Edits to a minibinder against a Herbiconiux N-acetyltransferase

The target was a GNAT superfamily N-acetyltransferase from Herbiconiux, possibly a single domain of the full protein. Its site consisted mostly of loops, with some adjoining helix, and was faced by an 80-residue binder with three helices. All structures and outcomes were computed, and none was confirmed by experiment.

Target sequence: MITLRTTTTDDPAFRELEAEQVADVMRRYSSDDPGPSVHGGLAAVVAEQSQGDGDARIPVGCIALSPLGEGRDGEAEIKRVYVRESARGQKVARRLLAAMEEIAREGGTRILKLEVGQMQPEAVALYTSEGWQRTDCYGYWKDEPLVICMMKRLDAFPAAAATA

Starting binder: NLLETFRRAAKYFTDGEARDRFIARFAEFERQLIEHRRRRREHGDNFDSDEERRAYQQEIAEIREQYAELYRMGEPYMDQ

Predicted complex (target, then binder):
């Protein structure tokens, strides 16, 4: 059983998962540059797994929402999308994305952006299937040759236009 | 690991000349990438001249081209 919990980037569970994600990315790209911290982020969501009724909830995945900086009102960045190997194949990353897209929309974000590496083709495929499109790079990794930047507009209402 | 995927793909080439070209291009790609990352870490956006900035941007373009070519050459041997 996997449940999602909205929290902050200061949450110890998020911090632990963030450290794992950073280490995984550094290993994948043979890099010693961890990139910037998501300190002071707008929101975080942690996915937690339990074995059953009353059991401890174990963090298994995370996602963060960060501001894009001055002059970019209405835009925000998805960071730290990560799922522990033990929880993969259960659509956890897709659920984390959907939850954060809704949080961002409720907070007034109209455009989401993210940076993802070409050495993460499963992530690129996920984002593409969820309606993300390629865009010009913008962030800390903009000069990394293997980075792909993507964006998604949140002010579209494809399924519930009558209620928007 | 994508780099391991390229190494693995090289084993399945049946044309020796094509395999040697792939391996050589992969070695050059890896070298260029490591050197670029060292430079980015040391300089960031702080260049002494437009020539240095243009050379840096050309370096990025060349690495992207090498990656694209490696992917095309190795794709038939990569699992989906």
């Amino acid at each position: 059983m996997i449940t999602l919990r909205t929290t902050t980037t200061d949450d110890p569970a998020f911090r632990e998962l963030e450290a794992e994600q950073v280490a995984d990315v550094m290993r994948r790209y043979s890099s010693d540059d961890p990139g910037p911290s998501v300190h002071g982020g707008l929101a975080a969501v942690v996915a937690e797994q339990s074995q059953g009724d009353g059991d401890a909830r174990i963090p298994v995945g995370c996602i963060a929402l960060s501001p894009l900086g001055e002059g970019r009102d209405g835009e925000a960045e998805i960071k730290r999308v990560y799922v522990r190997e033990s929880a993969r194949g259960q659509k956890v990353a897709r659920r984390l994305l959907a939850a954060m897209e809704e949080i961002a929309r409720e907070g007034g974000t109209r455009i989401l952006k993210l940076e993802v590496g070409q050495m993460q083709p499963e992530a690129v495929a996920l984002y593409t299937s969820e309606g993300w499109q390629r865009t010009d790079c913008y962030g800390y990794w903009k000069d990394e040759p293997l980075v792909i930047c993507m964006m998604k507009r949140l002010d579209a209402f494809p399924a519930a236009a009558a209620t928007a | 690991n994508l780099l391991e995927t390229f190494r693995r793909a090289a084993k399945y080439f049946t044309d020796g000349e094509a395999r040697d070209r792939f391996i050589a291009r992969f070695a050059e790609f890896e070298r260029q990438l490591i050197e670029h990352r060292r430079r980015r870490r040391e300089h960031g956006d702080n260049f002494d001249s437009d020539e240095e900035r243009r050379a840096y941007q050309q370096e990025i373009a060349e690495i992207r081209e090498q990656y694209a070519e490696l992917y095309r050459m190795g794709e038939p041997y990569m699992d989906q």

The site spanned target residues Arg27 to Asp33, Gln118 to Pro121, and Trp141 to Leu146. Each variant was compared with the baseline, the best design up to that point.

(1) Y67T reduced predicted binding. In helix 3 of the binder, Tyr67 had rested against the target's Gln118 and Leu146. With threonine, the complex could not be modelled reliably, suggesting that the short side chain could not cover this patch. The baseline stood.

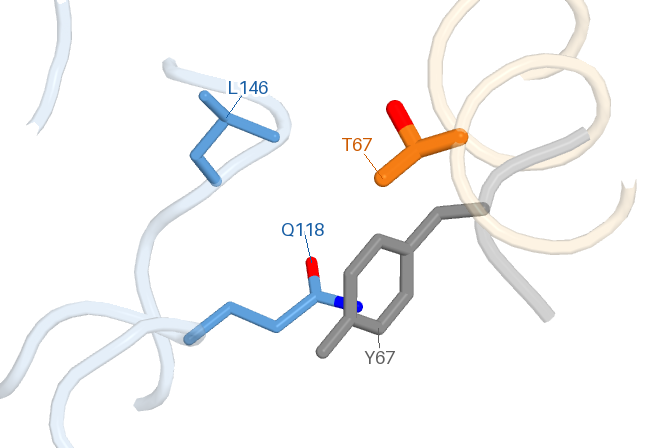
Y67T near target Gln118 and Leu146, with the old side chain gray, the new one orange and target residues blue. In every panel, a dashed line is a polar contact in that particular model; a bond that most other predictions lack is treated as absent in the text.

(2) L33F+R40Y+Y67L probably gave a far worse binder and was dropped. In helix 2, Leu33 had lain against the target's Pro145, while Arg40 paired with its Asp33 and contacted Trp141 and Asp143. The edits added bulk, removed a charge and took away the ring at 67. No dependable pose emerged to separate these effects.

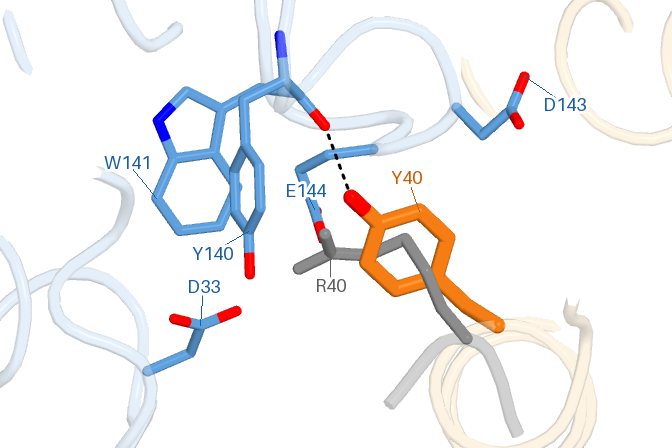
R40Y with target Asp33, Tyr140, Trp141, Asp143 and Glu144.

(3) With N1D+L2I+R40T+Q58A, the binder was expected to bind about as well as before, and the baseline was kept. Asp1 hydrogen-bonded to the target's Ser30. Ile2 retained leucine's contact with target Met119 and added Tyr29 and a backbone bond to Arg28. Thr40 gave up the arginine's contacts, and position 58 remained off the interface. Gains and losses may have cancelled.

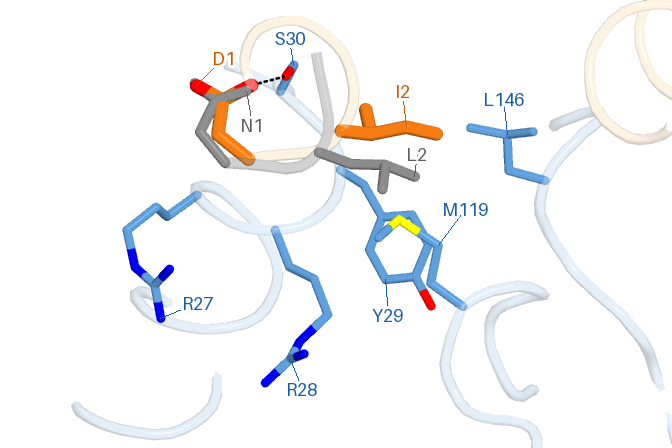
L2I and N1D near target Arg28, Tyr29, Ser30 and Met119, with the old binder laid onto the new pose.

(4) For N1D alone, predicted binding strength grew, and this became the baseline. The terminal Asn1 had only grazed the target's Arg27 and Arg28, whereas Asp1 hydrogen-bonded to Ser30. Binder Leu2 also reached target Leu146, and the Leu3 backbone bonded to Ser30. A negative charge near the arginines may have helped seat helix 1. The other edits in variant 3 had apparently offset this benefit.

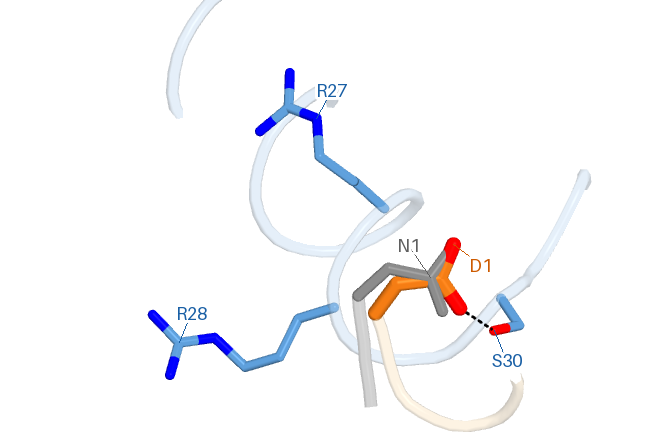
N1D with target Arg27, Arg28 and Ser30, with the old binder laid onto the new pose.

(5) R37W+Y56R gave a far worse binder in prediction and was discarded. Binder Arg37 had linked two target segments, bonding to the backbone of Tyr29 and Ser30 and forming a salt bridge with Glu144. Binder Tyr56 had hydrogen-bonded to target Asp143. Tryptophan could not reproduce the charged link, a plausible cause, but the pose was too uncertain to assign it.

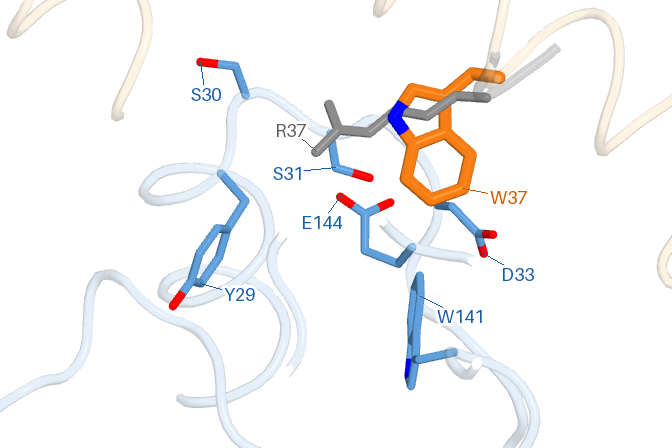
R37W near target Tyr29, Ser30 and Glu144, with the variant laid onto the earlier design's pose.

(6) Predicted affinity for L3F+Y67F+M78F improved, and all three edits were carried forward. Phe67 kept tyrosine's contacts with the target's Gln118 and Leu146 and added Met119. Phe3 lay against target Ser30 without leucine's backbone bond, and position 78 still made no lasting contact. Binder Phe29 and Leu33 also gained contact with target Leu146. Fuller nonpolar packing may explain the gain, although no edit was isolated.

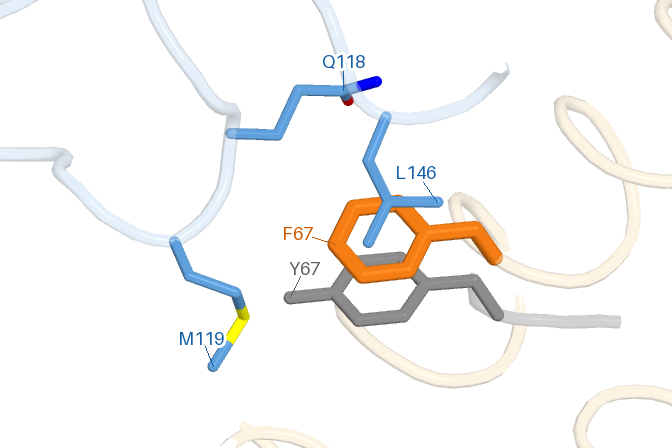
Y67F with target Gln118, Met119 and Leu146.

(7) F26L+Q57Y boosted predicted binding and became the baseline. Position 26 in helix 2 stayed off the interface, and Tyr57 in helix 3 only brushed the target's Lys142 and Asp143, much as glutamine had brushed Asp143. Binder Phe78 now reached target Met119, so the benefit may have been indirect.

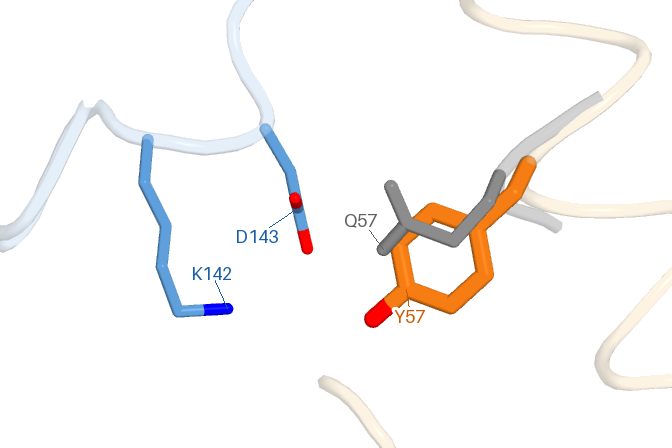
Q57Y with target Lys142 and Asp143.

(8) F6W probably made a much weaker binder and was not kept. In helix 1, Phe6 had hardly reached the target's Met119, and Trp6 pressed against it. However, binder Phe78 lost Met119, and Leu2 lost target Leu146. The larger ring appeared to win its contact by disturbing the surrounding packing.

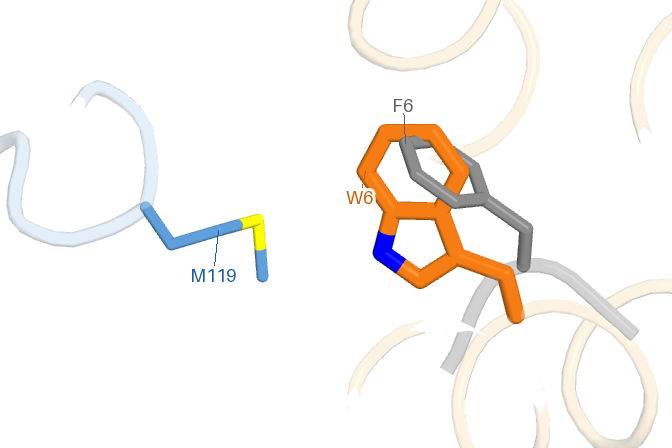
F6W with target Met119.

(9) With I23L+E28D+Q32N+I34L, the binder was expected to bind better, and this became the baseline. None of these helix 2 positions held a steady target contact before or after, so their contacts did not explain the gain. Binder Arg40 newly bonded to the backbone of target Asp143 and lay along Glu144, perhaps reflecting a small shift of the helix.

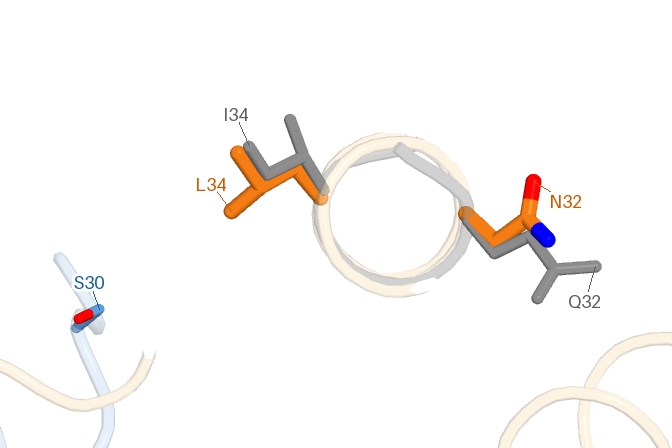
I34L and Q32N with target Ser30.

(10) For Y56F+R64K+F78I, predicted binding strength fell sharply, and the baseline stood. Phe56 still touched the target's Asp143 but lacked the hydroxyl to bond with it. Lys64 kept arginine's contact with target Pro145, while Ile78 lost Met119. Binder Arg40 also moved from target Asp143 and Glu144 toward Asp33 and Trp141. Any of these changes could have contributed.

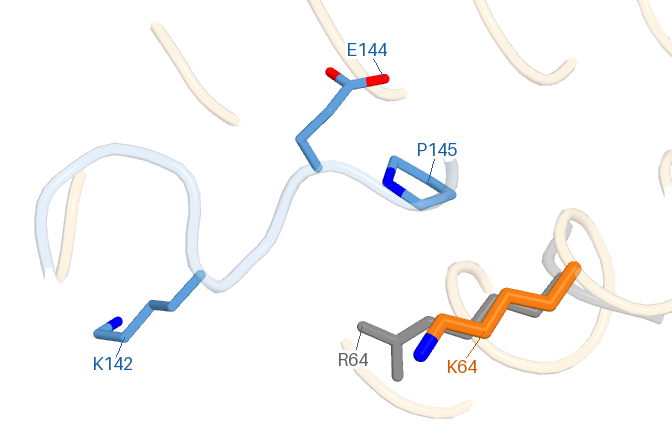
R64K with target Lys142, Glu144 and Pro145.

(11) D1W+R40Q+I60V+F78L gave a far worse predicted binder and was dropped. Asp1 had by then only skimmed the target, and Trp1 gained packing against its Arg27 and Arg28, plus backbone bonds. However, Gln40 lost the salt bridge to target Glu144, Val60 drew back from Asp143, and Leu78 lost Met119. These losses seemed to outweigh the gains at the terminus.

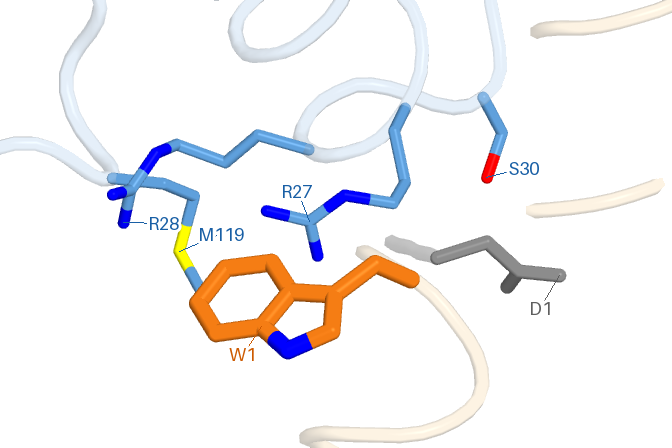
D1W with target Arg27, Arg28, Ser30 and Met119.

(12) Predicted affinity for H36F+R40D+R41S+F67I was severely compromised, and the baseline was retained. The edits removed binder His36's bond to the backbone of target Asp143, the salt bridges from Arg40 to target Glu144 and Arg41 to target Asp32, and the ring at 67. No reliable pose was obtained. Placing aspartate beside an acidic loop may have added repulsion.

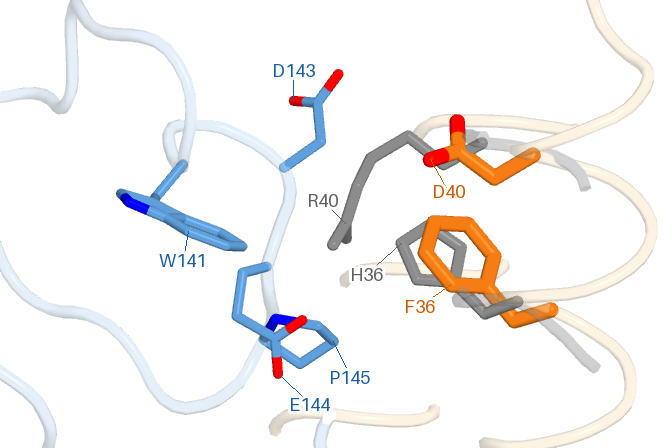
R40D and H36F with target Trp141, Asp143, Glu144 and Pro145, with the variant laid onto the earlier design's pose.

(13) T5V+L33Y+R40N greatly reduced predicted binding and was discarded. Val5 kept threonine's contact with the target's Met119, and Tyr33 kept leucine's packing while adding a hydrogen bond to target Glu144. Yet Asn40 scarcely reached the loop, and binder Arg37 also lost its salt bridge to Glu144. A neutral hydrogen bond was probably a poor substitute for the charge pairing.

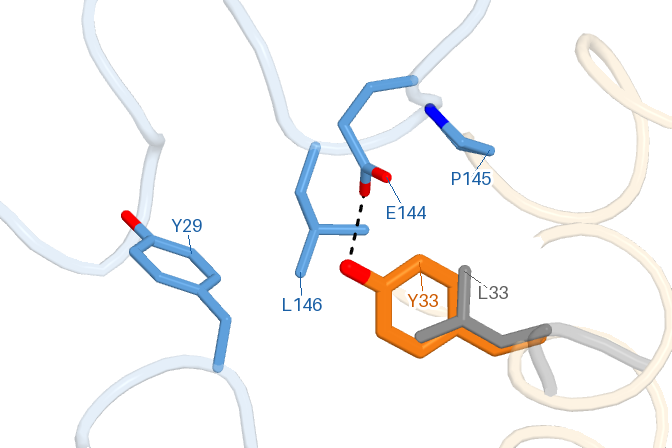
L33Y with target Tyr29, Glu144, Pro145 and Leu146.

(14) R37Q+F67Y probably gave a far weaker binder and was not adopted. Gln37 hydrogen-bonded to the target's Glu144 but lost the salt bridge and the backbone bonds to Tyr29 and Ser30. Binder Leu2 also lost several contacts. Tyr67 touched the same residues as phenylalanine, making the loss of Arg37 the likelier cause.

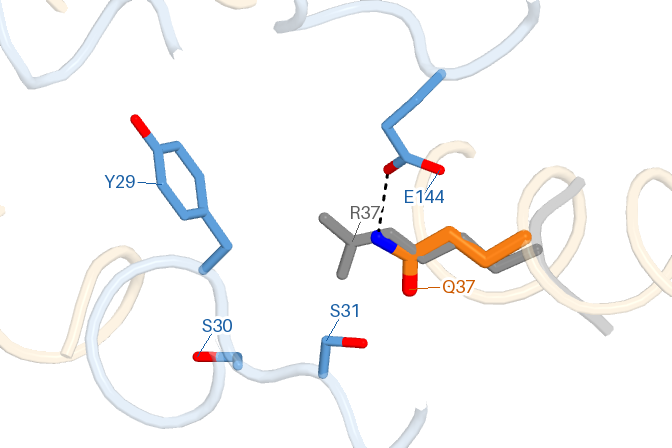
R37Q with target Tyr29, Ser30, Ser31 and Glu144.

(15) With F67W, the binder was expected to bind less well, and the baseline stood. Trp67 kept the existing packing and added a hydrogen bond to the target's Gln118, but binder Tyr71 and Phe78 both lost target Met119. Together with variant 1, this suggested that a single six-membered ring fitted the space best.

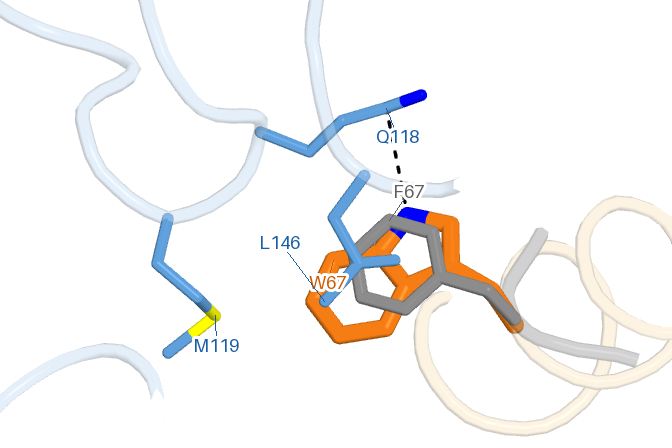
F67W with target Gln118, Met119 and Leu146.

(16) For L2D+I63M+Y71V, predicted binding strength shrank, and the edits were dropped. Asp2 bonded to the target's Ser30 but gave up leucine's packing against Tyr29, Met119 and Leu146, a largely nonpolar surface ill suited to a charge. Met63 stayed on target Pro145, while Val71 contacted Pro121 instead of Met119. Binder Arg37 also lost its bonds to the target backbone, and new contacts from Arg64 apparently did not compensate.

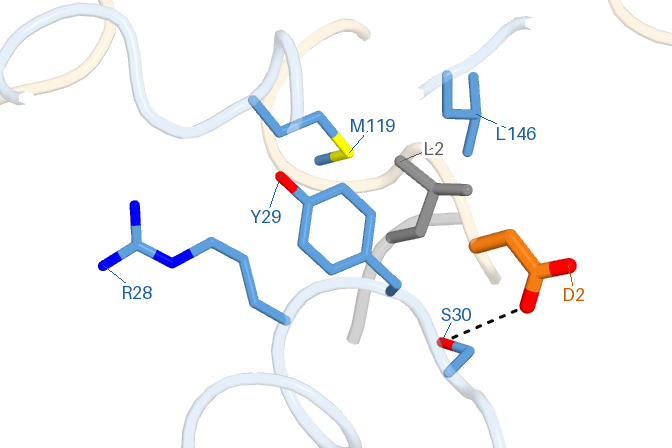
L2D with target Arg28, Tyr29, Ser30, Met119 and Leu146.

(17) T5V+L34I+Y56K+F78E gave a far worse binder in prediction and was set aside. The binder took a different pose, with Lys56 against the target's Gly107 rather than Asp143. Positions 5 and 78 left target Met119, and position 34 remained off the interface. Introducing charges at two aromatic contact positions may have undermined the original pose.

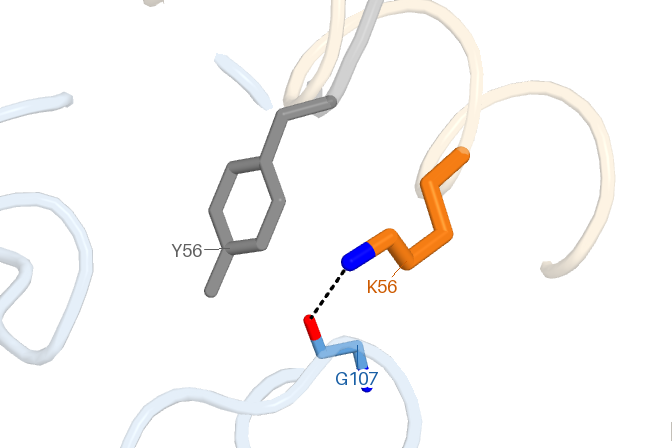
Y56K with target Gly107, with the old binder laid onto the new pose.

The best design was variant 9, carrying N1D+L3F+I23L+F26L+E28D+Q32N+I34L+Q57Y+Y67F+M78F. It had a confidently modelled interface and was predicted to bind far better than the starting design.

Final binder: DLFETFRRAAKYFTDGEARDRFLARLADFERNLLEHRRRRREHGDNFDSDEERRAYYQEIAEIREQFAELYRMGEPYFDQ

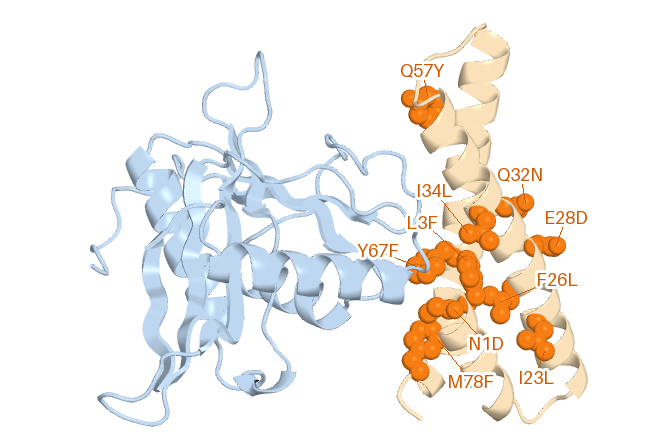
The final complex, with the target pale blue, the binder pale orange and side chains differing from the start as orange spheres.

The predictions favored positive charges and hydrogen-bond donors facing the target's acidic loops. Binder Arg37 and Arg40 paired with target Glu144, Arg41 paired with target Asp32, and His36 and Tyr56 bonded to target Asp143. These positions were only edited in combination, so their individual importance was inferred, and one variant lost Arg40 without net cost. At the binder's N-terminus, aspartate was favored over asparagine.

The predictions also favored well-fitted nonpolar packing. Binder Leu2, Phe67, Tyr71 and Phe78 surrounded target Met119, while Phe29, Leu33 and Ile63 covered the target's Pro145 and Leu146. They argued against tryptophan at binder positions 6 and 67, threonine at 67 and, less directly, charges at 2 and 78 or neutral or acidic replacements for the helix 2 arginines. A new contact tended not to help when neighboring contacts were lost.